# Substitutions in a nanobody against a clan AA aspartic protease

The target is a clan AA aspartic protease from a Poribacteria bacterium, possibly just one domain of it.

Target sequence: MWNTIMITGKIRDERVAIIEIEVLGLNQRAKIEATVDTGFTGYLTLPEFLIDYLSLPQIGTRHTIIAHGSAVLLELYLAKVIWHGKERDIEILQTDKQPLIGMSLLRGSRLKDPELLEIGLCQD

Starting nanobody: QVQLVESGGGLVRTGGSLRLSCAASGSITSIDKTKWYRQAPGLQREWIATIRSSGRELYASSVEGRFTGSRENEETVYLYLNNLEPEDTAVYYCEVWDGETYRSYWGQGTQVTVSS

Predicted starting complex, target first:
């Protein structure tokens, strides 16, 4: 029972934390690999193909500072994800890079075993 | 008020081809992104293609290799439907985004019917 709310993943190349996350769209769902990036303050980034495949509704744009200090306008979408076994509404930023999980999604969770990449739900 | 007009639908035999167009009028200065969808009777709307002004093209697996988007000019885009099959029968819709305002607009749809 307790293990059904634990999120587990893997450490690739001894330095890249990756978890699988299920994203729910209008008619489709997809399980994707996303890299945990504690320097990303948002929820989740997705490439355009997945946003289109899942038919995620666009809710706006956001000015974002990217690598090298340049500001860009990124498209903003709405999605549901399965997080600790429950549906959660989150914002999606579109990028053409590997999906990232950021601190907004990790809020309320705690890394319980960094070597095995186990992420548990915080009890407050 | 901005209006989108899809056209080019019709009745065609299996294996045939059609060209759908989506033309914007009114206050849209340039089309940045066009998404094509279709809806068959009794089914939910399905995304099939995204065409960007940059030239980027994305297709759903159900149509990849048979459908091709292109941009005619700042206000008109096309979707070429080749090797059509009865399963492609649907109302086809375009959704476009203005490149300056990022507002989107929808057309009323154009019927494509593919006979055996």
């Amino acid at each position: 029972m307790w293990n059904t709310i634990m999120i587990t993943g893997k450490i690739r190349d001894e330095r890249v934390a990756i978890i699988e996350i299920e994203v729910l769209g209008l008619n489709q769902r997809a399980k994707i690999e996303a890299t945990v990036d504690t320097g990303f303050t948002g929820y989740l980034t997705l490439p355009e193909f997945l946003i289109d495949y899942l038919s995620l509704p666009q809710i706006g744009t956001r000015h974002t500072i990217i690598a090298h200090g340049s500001a860009v306008l990124l498209e903003l979408y709405l999605a549901k994800v399965i997080w600790h076994g429950k549906e959660r509404d989150i914002e999606i930023l579109q990028t053409d890079k590997q999906p990232l999980i950021g601190m907004s999604l990790l809020r309320g969770s705690r890394l319980k075993d960094p070597e095995l990449l186990e992420i548990g739900l915080c009890q407050d | 008020q901005v209006q989108l007009v899809e056209s080019g639908g019709g009745l065609v035999r299996t294996g045939g081809s059609l060209r759908l167009s989506c033309a914007a009028s009114g206050s849209i200065t340039s089309i940045d992104k066009t998404k094509w969808y279709r809806q068959a009777p009794g089914l939910q709307r399905e995304w099939i293609a995204t065409i960007r002004s940059s030239g980027r093209e994305l297709y759903a697996s159900s149509v990849e290799g048979r459908f091709t988007g292109s941009r005619e000019n700042e206000e008109t885009v096309y979707l070429y439907l080749n090797n059509l099959e009865p399963e492609d029968t649907a109302v086809y819709y375009c959704e476009v985004w203005d490149g300056e305002t990022y507002r989107s607009y929808w057309g009323q749809g154009t019927q494509v019917t593919v006979s055996s």

The site on the target includes a helix carrying Glu48, Phe49 and Asp52, strand residues Ile59, Gly60, Glu75 and Tyr77, and loop residues Asn27, Leu56, Gln58 and Asp96. Numbering is sequential along each chain, without an antibody scheme.

All structures and outcomes here are computed, and none is confirmed by experiment. Each step alters the binder and is compared with the baseline, the best design so far.

## Step 1: Thr50Tyr + Arg56Lys

In CDR2, Thr50 hydrogen-bonds to target Asp52, and Arg56 forms salt bridges with target Glu48 and Asp96. There is reason to expect that this pair makes binding much weaker. No reliable pose emerges. Tyrosine may be too bulky for threonine's place, though this step cannot separate the substitutions.

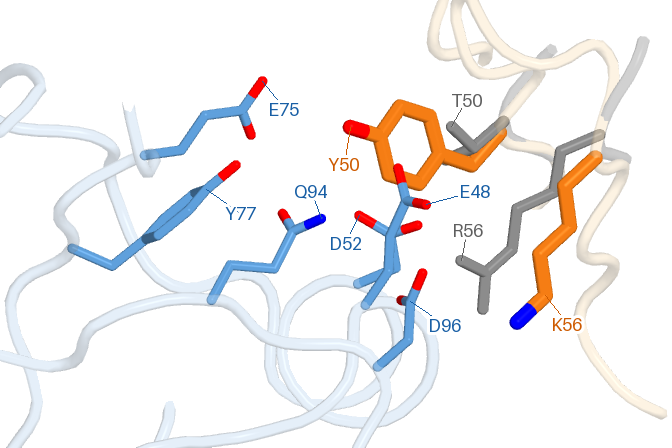
Thr50Tyr + Arg56Lys laid onto the baseline pose, with old side chains gray, new ones orange and target residues, including Glu48, Asp52 and Asp96, blue. Throughout, dashed lines are the polar contacts of just the one model drawn; the discussion ignores those that don't recur across predictions.

## Step 2: Lys33Arg + Arg52Lys

Lys33 in CDR1 hydrogen-bonds to target Gln58 and Tyr77 and pairs with target Glu75, while Arg52 in CDR2 bridges target Glu48 and Glu75. The binder bearing both substitutions is predicted to engage the target far less tightly than the baseline does. Its placement is uncertain. Both charges survive, so side-chain shape or reach probably matters.

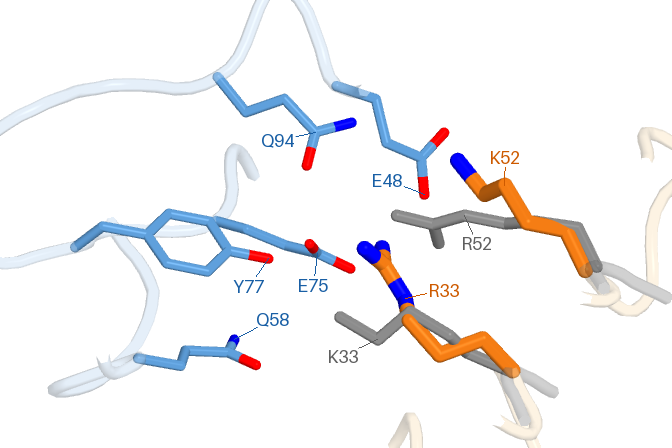
Lys33Arg + Arg52Lys overlaid on the baseline pose, near target Glu48, Gln58, Glu75 and Tyr77.

## Step 3: Arg52Tyr

Only Arg52, the partner of target Glu48 and Glu75, changes here. Relative to the baseline, tyrosine makes the modelled interaction much weaker. No convincing complex forms, plausibly because a neutral ring cannot replace the salt bridges.

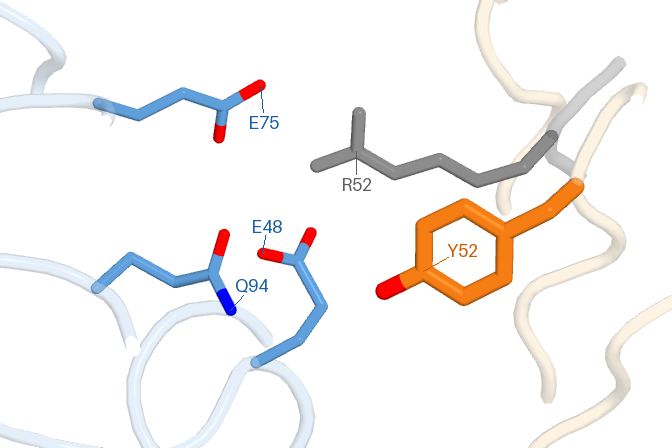
Arg52Tyr beside target Glu48, Glu75 and Gln94.

## Step 4: Arg52Asn

The same arginine between the target glutamates becomes a small amide. This binder should bind less avidly than the baseline, a milder predicted loss than with tyrosine. The pose is again unresolved. Asparagine also lacks the charge, but may be easier to accommodate.

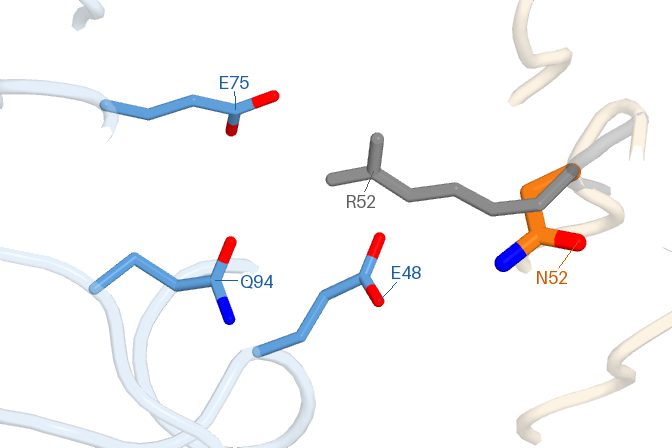
Arg52Asn beside target Glu48, Glu75 and Gln94.

## Step 5: Arg56Lys

Arg56, which pairs with target Glu48 and Asp96, now changes alone. Lysine is predicted to leave the binder better able to bind, and it joins the baseline. It keeps the same salt bridges, so the contacts do not explain the gain. The result does point to Thr50Tyr as the likely problem in step 1.

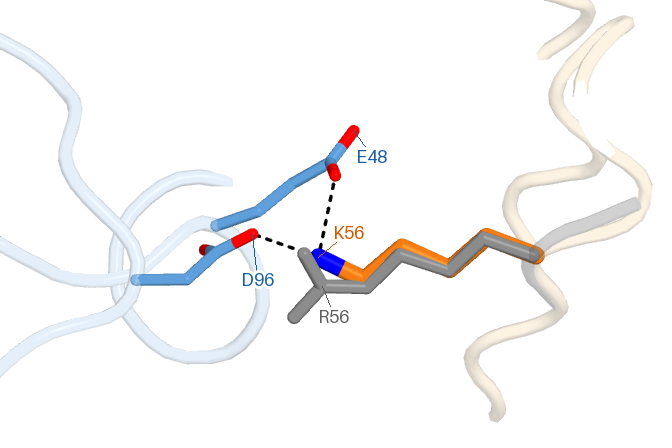
Arg56Lys with target Glu48 and Asp96.

## Step 6: Asp32His + Lys56Leu

Asp32 in CDR1 sits near the like-charged target Glu75, and Lys56 pairs with target Glu48 and Asp96. Were the binder to take on both substitutions, the expected result would be a large loss of binding. There is no dependable pose. Losing the lysine's salt bridges may outweigh any relief of repulsion, but neither substitution is isolated.

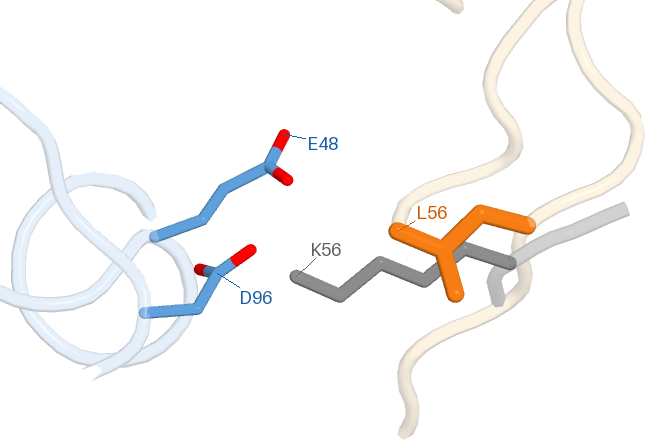
Lys56Leu with target Glu48 and Asp96.

## Step 7: Tyr102Trp

Tyr102 in CDR3 rests against target Thr61. There is reason to expect that tryptophan makes binding much weaker. The variant cannot be placed reliably, perhaps because the larger ring does not fit against this stretch of the target.

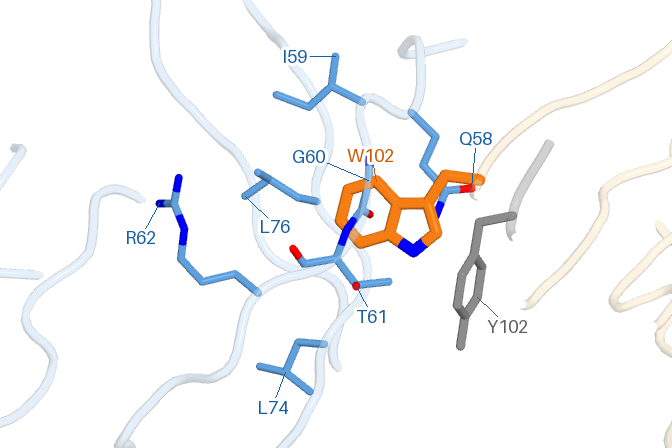
Tyr102Trp superimposed on the baseline pose, near target Ile59, Gly60 and Thr61.

## Step 8: Lys35Arg + Arg103Lys

Lys35 in CDR1 forms a salt bridge with target Asp52, while Arg103 in CDR3 has no lasting target contact. The binder bearing this pair is predicted to engage the target more tightly than the baseline does, and both substitutions carry forward.

Arg35 keeps the salt bridge, lies against target Asp52 and hydrogen-bonds to the backbone of target Leu56, although binder Lys33 loses its bridge to target Glu75. Lys103 still has no steady partner. Arginine's broad guanidinium group can serve several acceptors at once, a plausible but unisolated source of the gain.

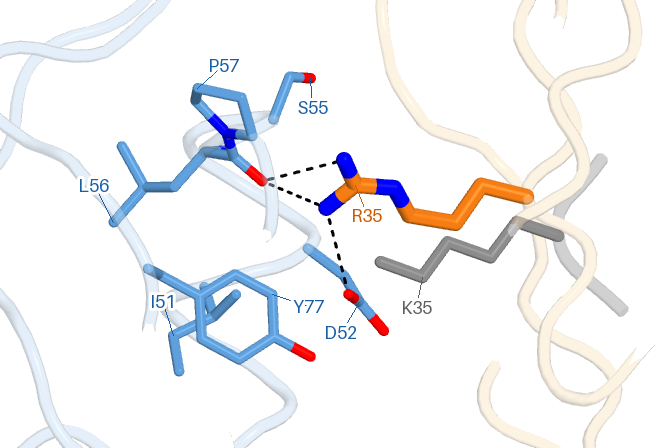
Lys35Arg among target Asp52, Ser55 and Leu56.

## Step 9: Arg35Trp + Tyr59Asp

Arg35 holds target Asp52 and Leu56, and Tyr59 in CDR2 only grazes target Phe49. Relative to the baseline, this pair makes the computed interaction far weaker. No clear binding mode appears. Tryptophan cannot form the salt bridge, and an added carboxylate may also be unwelcome near an acidic helix.

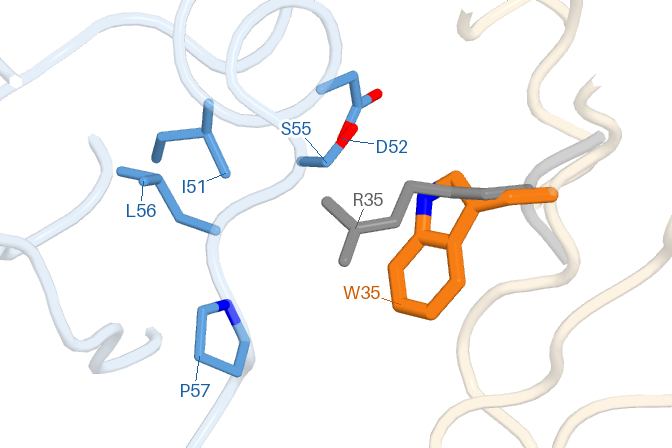
Arg35Trp laid onto the baseline pose, near target Asp52 and Leu56.

## Step 10: Arg35Lys + Arg52Ile

Arg35 contacts target Asp52 and Leu56, while Arg52 bridges target Glu48 and Glu75. With both replaced, the binder is expected to bind far less avidly than the baseline. Its position is undetermined. Earlier baselines dock with Lys35, so the uncharged isoleucine is the stronger suspect.

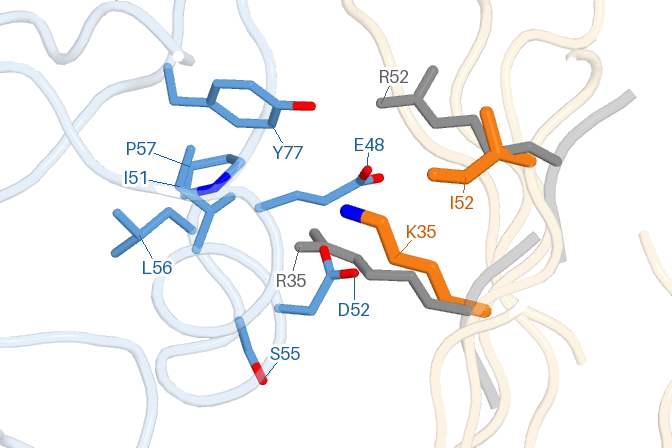
Arg35Lys + Arg52Ile overlaid on the baseline pose, with target Glu48, Asp52 and Leu56.

## Step 11: Arg52Asn + Leu58Lys

Arg52 pairs with target Glu48 and Glu75, and Leu58 in CDR2 leans on target Glu48. The variant is predicted to be much less able to bind. It yields no trustworthy pose. Arg52Asn is already unfavorable alone, and a new positive charge at binder position 58 apparently cannot compensate.

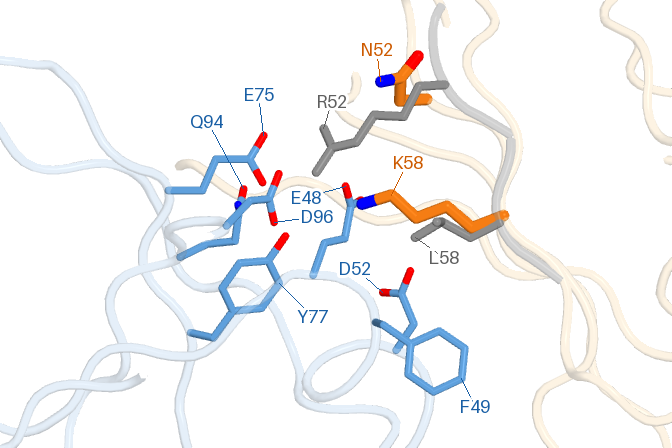
Arg52Asn + Leu58Lys superimposed on the baseline pose, with target Glu48, Phe49 and Glu75.

## Step 12: Thr29Ser

Thr29 in CDR1 makes no consistent contact with the target. Were the binder to take on serine, the predicted result would be essentially no change in binding, so the baseline stays. Ser29 is likewise unengaged. Elsewhere, binder Leu58 meets target Phe49 and binder Trp97 hydrogen-bonds to target Gln58, without evident benefit.

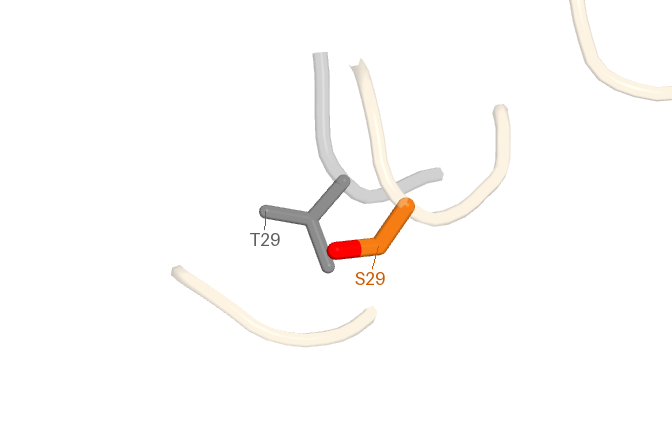
Thr29Ser, with no target residue near enough to draw.

## Step 13: Arg35Lys + Lys56Arg

Arg35, touching target Asp52 and Leu56, and Lys56, bridging target Glu48 and Asp96, both revert to their starting residues. There is reason to expect that this makes binding weaker.

Both positions keep their salt bridges, and binder Lys33 regains target Glu75. However, Lys35 lacks arginine's packing and backbone hydrogen bond. Together with steps 5 and 8, this suggests that lysine and arginine are not interchangeable here.

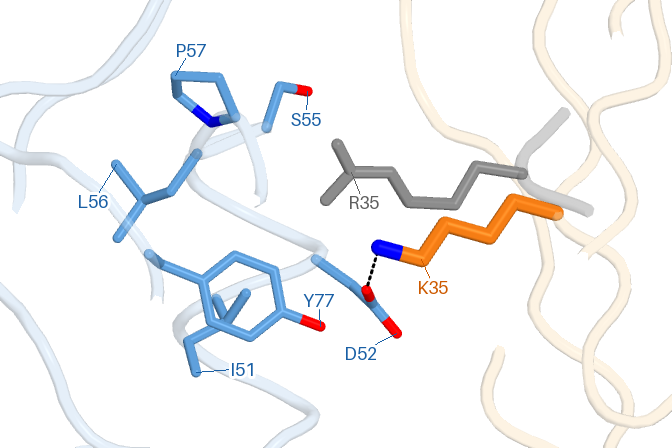
Arg35Lys among target Asp52, Ser55 and Leu56.

## Step 14: Leu58Arg

Leu58 lies against target Glu48. The binder bearing arginine here is modelled as engaging the target far less tightly than the baseline does.

Arg58 settles on target Phe49 and forms no salt bridge. Binder Trp47 loses its own contact with that ring, while binder Trp97 gains target Ile59 and Gly60. The charged side chain probably disrupts a hydrophobic patch.

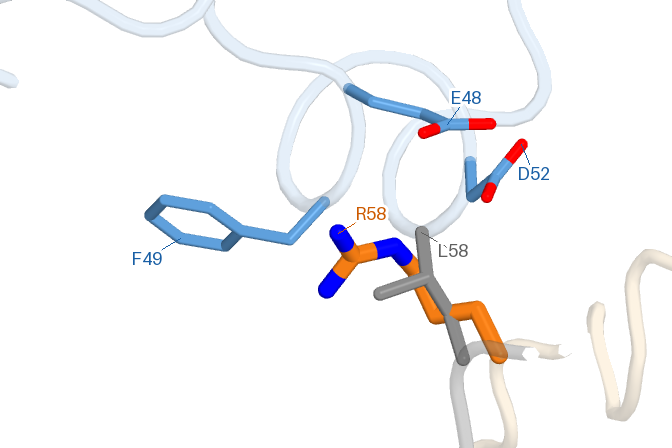
Leu58Arg beside target Glu48, Phe49 and Asp52.

## Step 15: Thr29Ser + Thr101Arg

Neither Thr29 in CDR1 nor Thr101 in CDR3 touches the target consistently. Relative to the baseline, this pair makes the predicted interaction much stronger, and both substitutions are kept.

Neither new residue makes a steady contact, but binder Trp97 now lies against target Ile59 and Gly60. Since Thr29Ser alone is neutral, Thr101Arg is implicated, alone or with the serine. It may reposition CDR3 or attract the acidic site from a distance. The same Trp97 contacts appear in step 14, so they are an incomplete explanation.

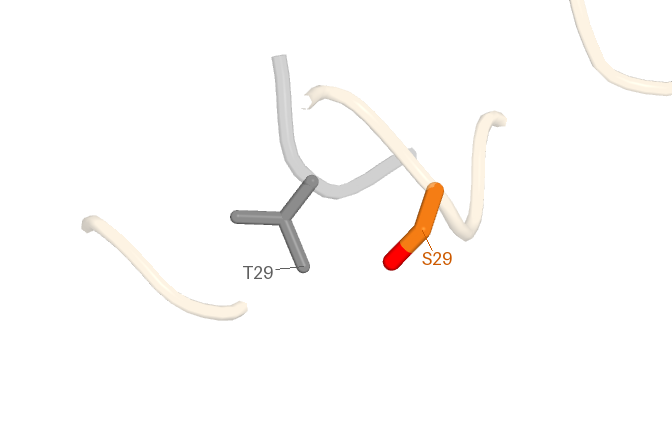
Thr29Ser, with no target residue within drawing range.

## Step 16: Thr50Leu + Leu58Tyr

Thr50 hydrogen-bonds to target Asp52, and Leu58 rests on target Glu48 and Phe49. The binder with this pair is expected to bind far less avidly than the baseline. No credible pose results. Leucine cannot supply threonine's hydrogen bond, and either larger side chain could crowd the target helix.

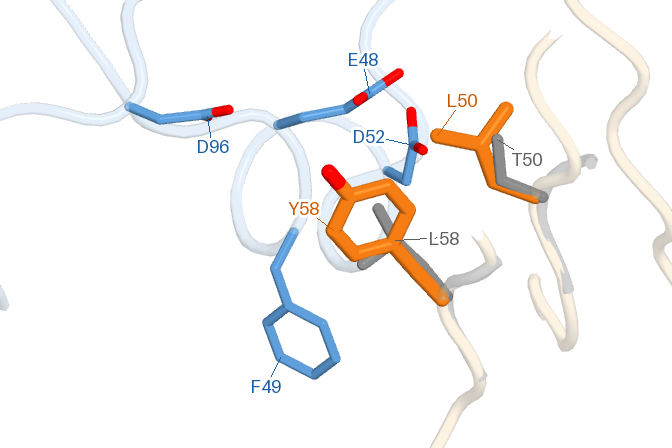
Thr50Leu + Leu58Tyr laid onto the baseline pose, with target Glu48, Phe49 and Asp52.

## The resulting design

The best design comes from step 15 and carries Thr29Ser + Lys35Arg + Arg56Lys + Thr101Arg + Arg103Lys. It is predicted to bind far better than the starting nanobody, with a confidently modelled interface.

Final sequence: QVQLVESGGGLVRTGGSLRLSCAASGSISSIDKTRWYRQAPGLQREWIATIRSSGKELYASSVEGRFTGSRENEETVYLYLNNLEPEDTAVYYCEVWDGERYKSYWGQGTQVTVSS

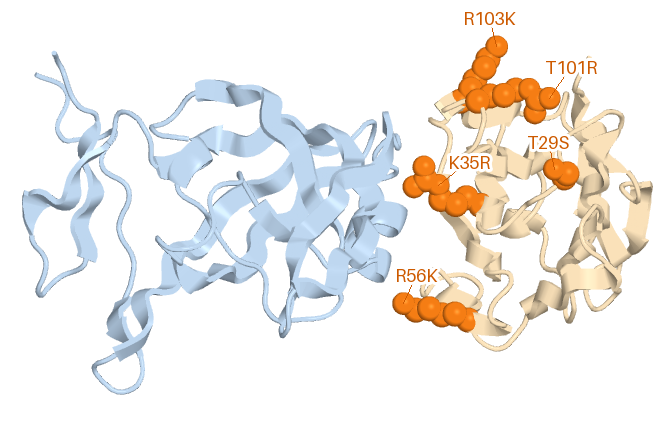
The whole final complex, with the target pale blue, the binder pale orange and the substituted side chains as orange spheres.

## What this target wants from a binder

The predictions favor positive side chains of particular shapes facing the target's acids. Binder Arg35 holds target Asp52 and the Leu56 backbone, binder Arg52 bridges target Glu48 and Glu75, and binder Lys56 pairs with target Glu48 and Asp96. In the final model, binder Lys33 also reaches target Glu48, Asp52 and Tyr77. Binder Arg101 appears helpful without steady direct contact.

Around these charges, the models favor keeping the binder's small, polar Thr50 at target Asp52, its hydrophobic Trp47 and Leu58 on target Phe49, and its aromatic Trp97 and Tyr102 around target Gly60. The binder's framework residues Gln44 and Arg45 contact target Asn27, but their importance is untested.

The predictions argue against replacing binder Arg52, putting a positive charge at position 58 or enlarging Tyr102. With less certainty, because the evidence comes from paired substitutions, they also disfavor bulk at binder position 50 and uncharged residues at 35 or 56.